Side-chain edits in a minibinder against human VSTM5

The site on the Ig-like C2-type domain of V-set and transmembrane domain-containing protein 5 (VSTM5) posed a problem of mixed chemistry. It consisted mostly of β-strands, on which aromatic and aliphatic side chains lay among many serines and threonines, with little charge. A helical binder had to cover the nonpolar patches without leaving the polar groups beside them cut off from water and unpaired. All structures described here were computed, not measured, so every effect on binding is a prediction.

Target sequence: YIPQATINATVKEDILLSVEYSCHGVPTIEWTYSSNWGTQKIVEWKPGTQANISQSHKDRVCTFDNGSIQLFSVGVRDSGYYVITVTERLGSSQFGTIVLHVS

Starting binder, 84 residues: SRRRIRRLIRRIRRLLRELRRAEREGDQREIDRTVLEIRRNIARLVLAAKSKRDKRLVKRTARRLFTGPYQMLWNIFMIMHRHA

A model of the two together, with the target as the first chain:
């Protein structure tokens, strides 16, 4: 993976957390949010199936087959670290991180 | 392997020293670059620990390295460690 270092956004923007991954087979993809206030799973899915979106981000997130997600109408409380985990069927994992600054 | 784990831990310790120096100097560009390198090496460290014994060692070491002012780095480590 190639993590993006930092994304700067303004409040109420829609923001794409863009990634590219390469693996064999269909992985499980998870995005987790982390800040000084704690950590929280955002979404988990296998490309081609329905995404399991956590209640905290219900109706605020959509997913793409390439592992990217879009956050709708961000606020200052969305600032923090976003970790993507891509887990292959055989159990190997790959990780990326993105820092989001909303002002 | 344990040799790779020890190398990665030494590298992360060096990067933390560089980060503390950059913070004292107020050098934001160097802070950002060093944090990115630490994040990359956290991922490498998590993936290098294959046995349950090595995973426990890495978790104990990371706890010592990242507690206090580096809570965010600890949080990133734990997210990755839980999935490895």
């Amino acid at each position: 993976y190639i993590p993006q270092a930092t994304i700067n956004a303004t409040v109420k923007e829609d923001i794409l957390l863009s990634v590219e991954y390469s693996c064999h087979g269909v992985p499980t993809i998870e995005w987790t949010y982390s800040s000084n206030w704690g950590t929280q799973k955002i979404v988990e899915w296998k490309p081609g199936t329905q995404a399991n979106i956590s209640q905290s981000h219900k109706d605020r997130v959509c997913t793409f087959d390439n592992g990217s997600i879009q956050l709708f109408s961000v606020g200052v409380r969305d600032s923090g670290y976003y970790v993507i985990t891509v887990t292959e069927r055989l159990g190997s994992s790959q990780f990326g991180t993105i820092v989001l600054h909303v002002s | 392997s344990r040799r790779r784990i020890r190398r990665l831990i030494r590298r992360i310790r060096r990067l933390l020293r560089e980060l503390r120096r950059a913070e004292r100097e107020g050098d934001q560009r160097e802070i950002d670059r060093t944090v990115l390198e630490i994040r990359r090496n956290i991922a490498r460290l998590v993936l290098a620990a294959k046995s349950k014994r090595d995973k426990r060692l890495v978790k104990r070491t990371a706890r010592r390295l990242f507690t206090g002012p580096y809570q965010m780095l600890w949080n990133i480590f734990m997210i990755m460690h839980r999935h490895a």

The starting design met the target with its second and fourth helices. From helix 2, A43, V46 and L47 rested against target F95, while R39 lay against target Y81 and hydrogen-bonded to T97. From helix 4, M72, I76, I79 and M80 covered a strip of the target running from S34, S35 and N36 across Y81 and V83 to F95. Binder N75 and H83 added hydrogen bonds to the target's S34 and E30, respectively. Each mutant carried one edit to the incumbent, the best design at that point, and was compared with it.

1. L47F made predicted binding far weaker. The binder's leucine, in helix 2, had rested against target F95, and with phenylalanine in its place the model found no reliable bound arrangement. Two aromatic rings can pair well, but they need room and a suitable angle. The larger, more rigid side chain probably did not fit the space that leucine had filled.

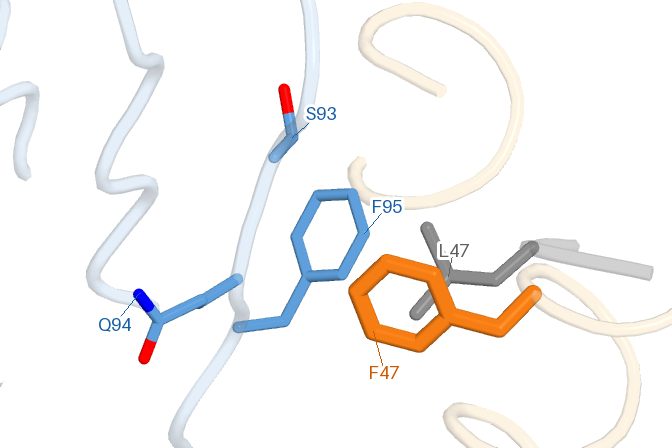
Binder edit L47F near target S93, Q94 and F95, with the old side chain in gray, the new one in orange and target residues in blue. These views use one predicted model apiece and draw its polar contacts as dashes; the text counts only contacts that most of the models share.

2. With A43E, predicted binding was essentially unchanged. The glutamate in helix 2 touched target F95 as the alanine had, but the binder shifted. Its V46 and L47 left F95 and its M72 left target S34, while its D32 gained a hydrogen bond to target H101 and its V35 reached target Y81. The longer, charged side chain seemed to be accommodated by trading one set of contacts for another. The starting design remained the incumbent.

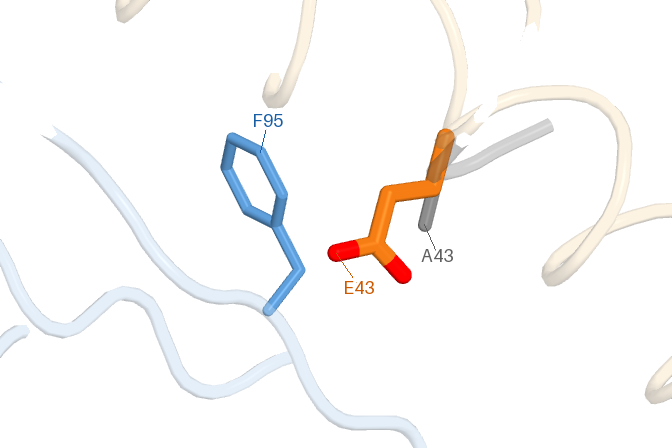
Binder edit A43E beside target F95.

3. Q71M ranked far worse than the starting design. The glutamine, in helix 4, had made no consistent contact with the target, yet the methionine mutant could not be docked with confidence. No lost interaction at this position accounted for the result.

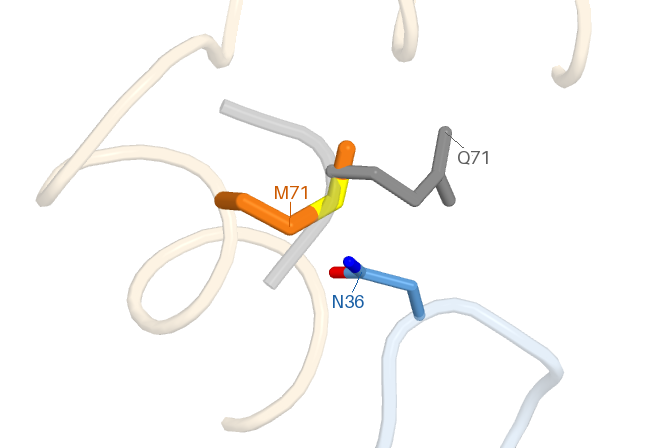
Binder edit Q71M near target N36.

4. M72F improved predicted binding and became the incumbent. The methionine in helix 4 had touched target S34, S35, N36 and Y81. Phenylalanine kept the side-chain contacts with N36 and Y81 and added a backbone hydrogen bond with N36, and binder V35 also came against Y81. A flat, rigid ring may have seated this part of the helix between the tyrosine and the loop residue better than a flexible methionine did.

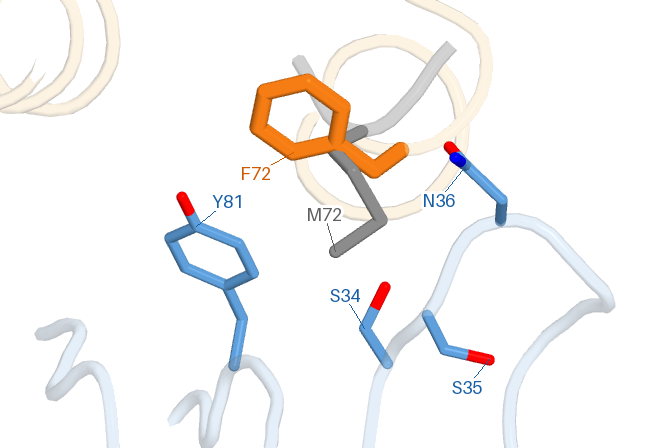
Binder edit M72F among target S34, S35, N36 and Y81.

5. I79T came out far behind the new incumbent in the prediction. The isoleucine in helix 4 had covered target T32, T39 and V83. The mutant adopted a different pose, in which the threonine hydrogen-bonded to target E13, outside the original site. Threonine is branched like isoleucine but smaller and polar, so it probably offered too little nonpolar surface to hold the valine and the threonine methyl groups. Its new hydrogen bond did not make up the loss.

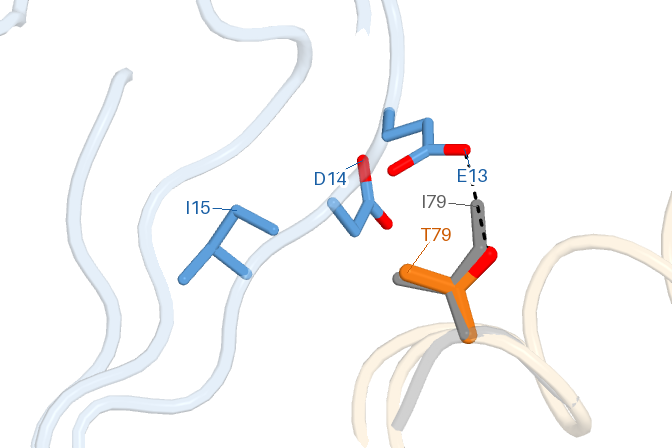
Binder edit I79T with target E13, D14 and I15, the old binder laid onto the new pose.

6. Predicted binding fell sharply with N75Q. In the incumbent, this helix 4 asparagine hydrogen-bonded to the backbone of target S35 and lay close against G38 and T39. The glutamine mutant had no dependable pose. Both side chains end in an amide, which suggested that reach mattered: a backbone partner has little freedom to move, and one extra methylene could have carried the amide past it.

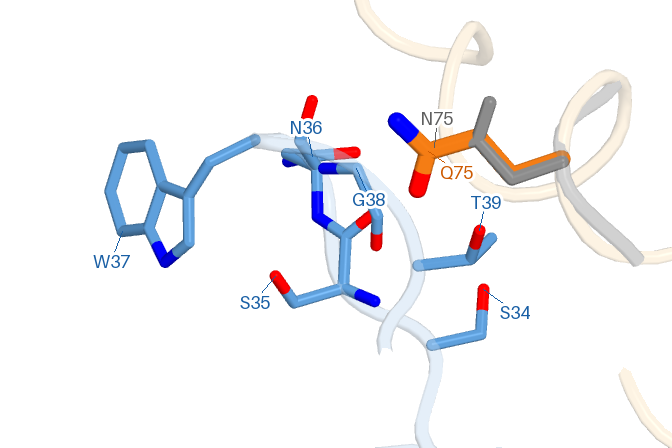
Binder edit N75Q near target S34 through T39, the mutant laid onto the earlier design's pose.

7. M80W was much less likely to bind, by the model. The methionine in helix 4 had spanned target V83 and F95, whereas the tryptophan mutant yielded no credible complex. Methionine can bend to follow a surface, and the broad indole ring cannot. As with L47F, an aromatic replacement next to F95 was probably too bulky.

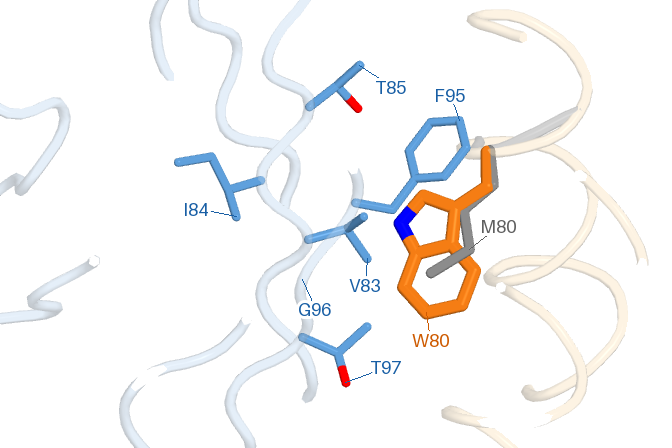
Binder edit M80W near target V83, T85, F95 and T97, the mutant laid onto the earlier design's pose.

8. I76V greatly reduced predicted binding. The isoleucine, in the middle of the helix 4 contact strip, had lain against target Y81 and V83, and with valine the model no longer settled on a pose. The edit removed only one methylene and preserved both branching and nonpolar character. The likely inference was that the full length of isoleucine was needed to reach these target residues.

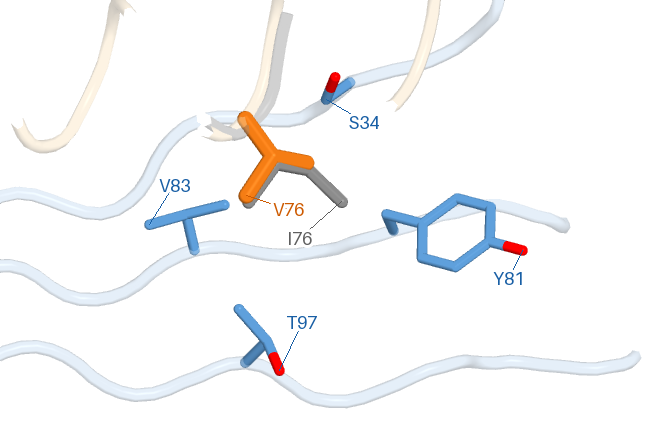
Binder edit I76V near target S34, Y81, V83 and T97.

9. L36V ranked worse, though less severely than the preceding mutant. The leucine in helix 2 had no persistent target contact, and the valine only grazed target Q4. Elsewhere, binder V35 lost target Y81, and binder R39 still touched target T97 but lost its hydrogen bond there. The cost therefore appeared to be indirect. Valine is less favorable in a helix than leucine and may have disturbed the placement of its neighbors.

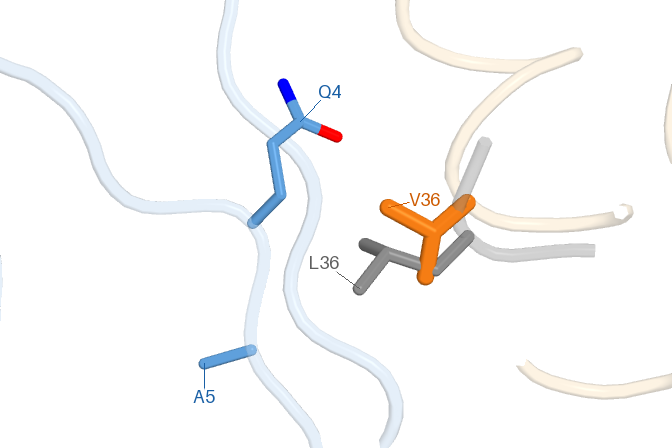
Binder edit L36V near target Q4 and A5.

10. Q71M, this time added to M72F, made predicted binding far stronger. The incumbent's glutamine had only brushed target N36, whereas the methionine lay against it and formed a backbone hydrogen bond with it. Binder P69 also gained a backbone hydrogen bond with N36, F72 reached target S35, and R39 made closer contact with target T97. This mutant differed from mutant 3 only at position 72, so the value of the edit depended on its neighbor. F72 may have positioned the helix so that residue 71 could engage the loop. M72F+Q71M became the incumbent.

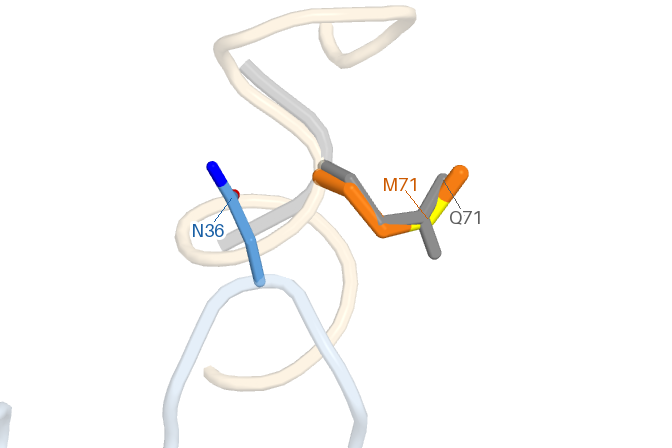
Binder edit Q71M beside target N36, with F72 present in the binder.

11. R39A came out far ahead in the prediction. The arginine in helix 2 had touched target Y81 and T97 and hydrogen-bonded to both the side chain and backbone of T97. Alanine kept only a simple contact with T97, and a salt bridge between binder R82 and target E30 also disappeared. In exchange, binder D32 reached target T6, and binder L36 met target Q4 and formed a backbone hydrogen bond with it. The long arginine had probably held helix 2 off the surface, so that a closer fit outweighed the lost polar bonds. M72F+Q71M+R39A became the incumbent.

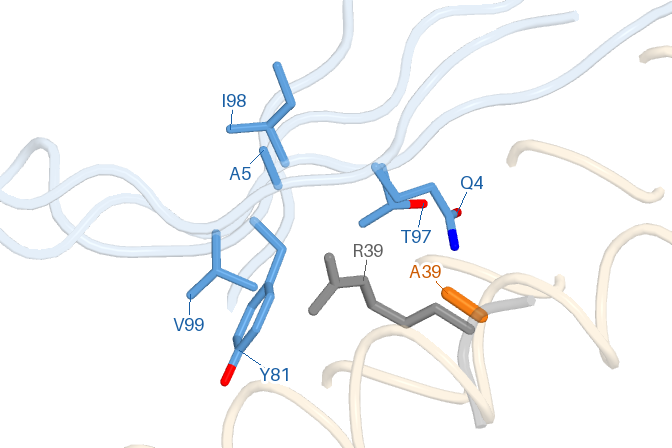
Binder edit R39A among target Q4, A5, Y81, T97, I98 and V99.

12. P69Q left predicted binding about where it was, and the incumbent was kept. The proline, in the binder loop before helix 4, had formed a backbone hydrogen bond with target N36, and glutamine formed it too. A bond made by the main chain can survive a change of side chain, and the proline ring did not appear necessary to present it.

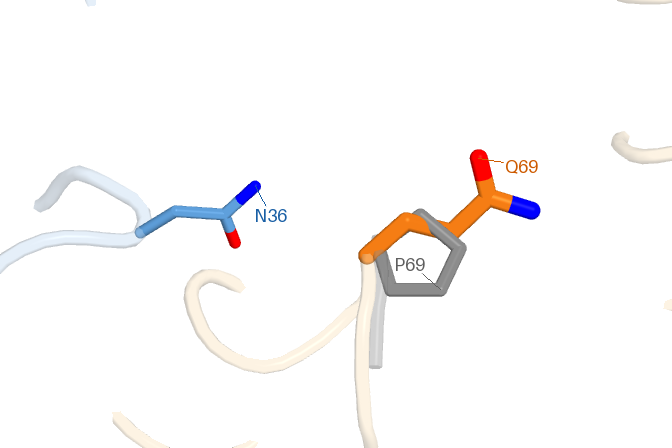
Binder edit P69Q near target N36.

13. M71N ranked level with the incumbent and was not carried forward. Asparagine preserved the backbone hydrogen bond with target N36 and replaced the methionine's nonpolar contact with a hydrogen bond to the N36 backbone. Binder L36 lost its hydrogen bond with target Q4. The earlier gain at position 71 thus did not seem to require a hydrophobic side chain, since a short amide could engage the same target residue about equally well.

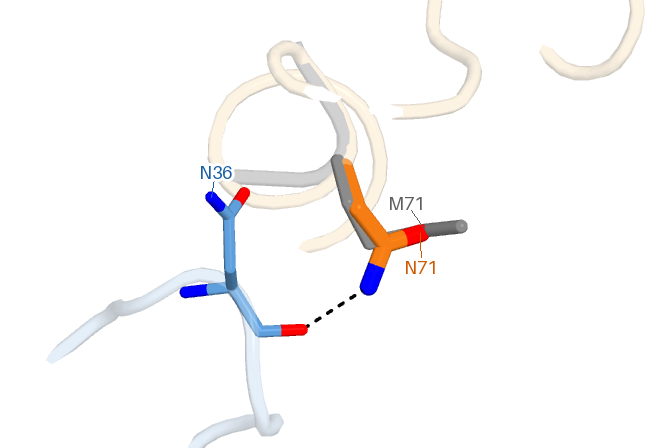
Binder edit M71N beside target N36.

14. For P69E, predicted binding was again unchanged. The backbone hydrogen bond from this loop position to target N36 persisted. Binder D32 gained contact with target V99 and binder R82 recovered its salt bridge with target E30, while binder L36 lost its hydrogen bond with target Q4. Neither the added charge nor these distant exchanges gave a net advantage, and proline was retained.

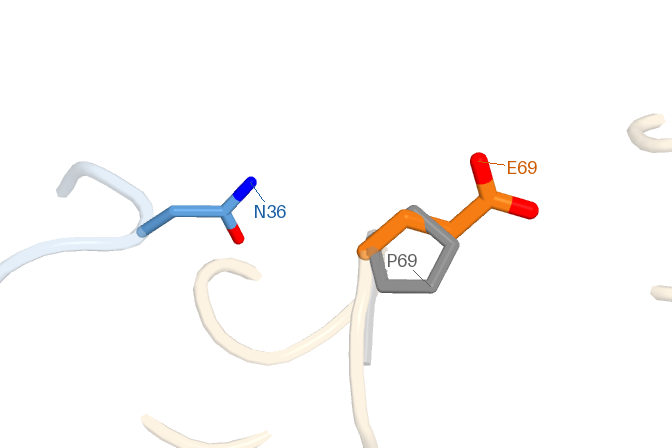
Binder edit P69E near target N36.

15. D32R weakened predicted binding. The aspartate in helix 2 had touched target T6 and H101 and hydrogen-bonded to the histidine. Arginine made none of these contacts and lay against target V99 instead, and binder L36 lost its hold on target Q4. A short carboxylate can accept a hydrogen bond from histidine, whereas arginine is long and a donor. The reversal probably loosened this end of the helix, and the edit was dropped.

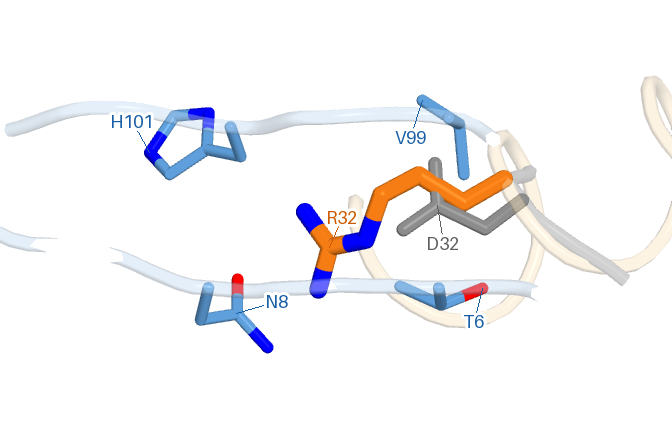
Binder edit D32R near target T6, N8, V99 and H101.

16. P69A was about as likely to bind as the incumbent, by the model, and did not replace it. Alanine retained the backbone hydrogen bond with target N36. Binder D32 gained contact with target V99, and binder L36 lost contact with target Q4. With glutamine, glutamate and alanine all tolerated, this loop position appeared to contribute mainly through its backbone.

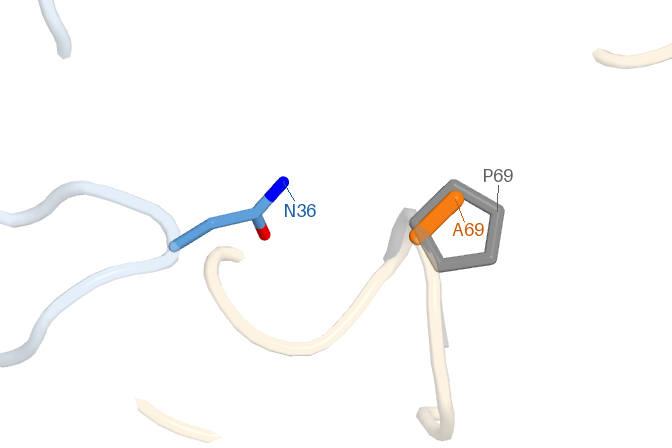
Binder edit P69A near target N36.

The best design overall was mutant 11, M72F+Q71M+R39A. Its predicted binding was far stronger than that of the starting design, and its interface was modeled with confidence.

Final binder: SRRRIRRLIRRIRRLLRELRRAEREGDQREIDRTVLEIARNIARLVLAAKSKRDKRLVKRTARRLFTGPYMFLWNIFMIMHRHA

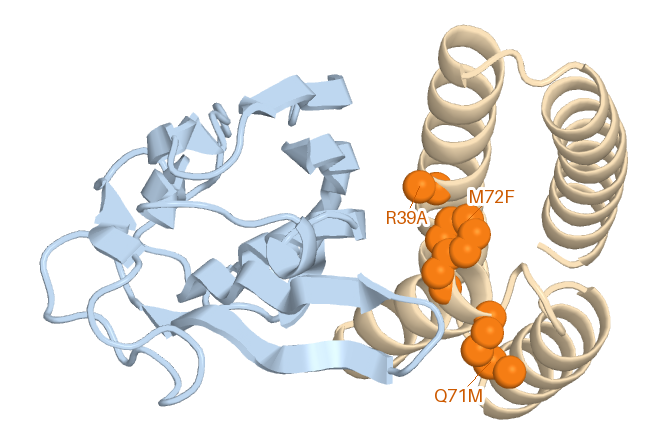
The final complex, with the target in pale blue, the binder in pale orange and the side chains that differ from the start as orange spheres.

The predictions favored a closely sized nonpolar core over target Y81, V83 and F95, supplied by binder L47, I76, I79 and M80. Larger aromatics at 47 and 80, a shorter side chain at 76 and a smaller polar one at 79 were all strongly disfavored. An aromatic ring did suit binder position 72, between target Y81 and N36. With F72 in place, methionine or asparagine at 71 could engage N36, while position 69 accepted every side chain tried. Along helix 2, the predictions favored a small alanine over arginine at 39, facing target T97, and leucine over valine at 36, with no gain from glutamate at 43.

Around that core, the predictions favored short polar side chains matched to their partners: asparagine rather than glutamine at binder position 75 for the target S35 backbone, and aspartate rather than arginine at 32 for target H101. Binder H83 also hydrogen-bonded to target E30, but was never varied. The changes to avoid, by the model, were those that overfilled or underfilled the core, or that placed a long side chain where a helix could otherwise lie close to the strands.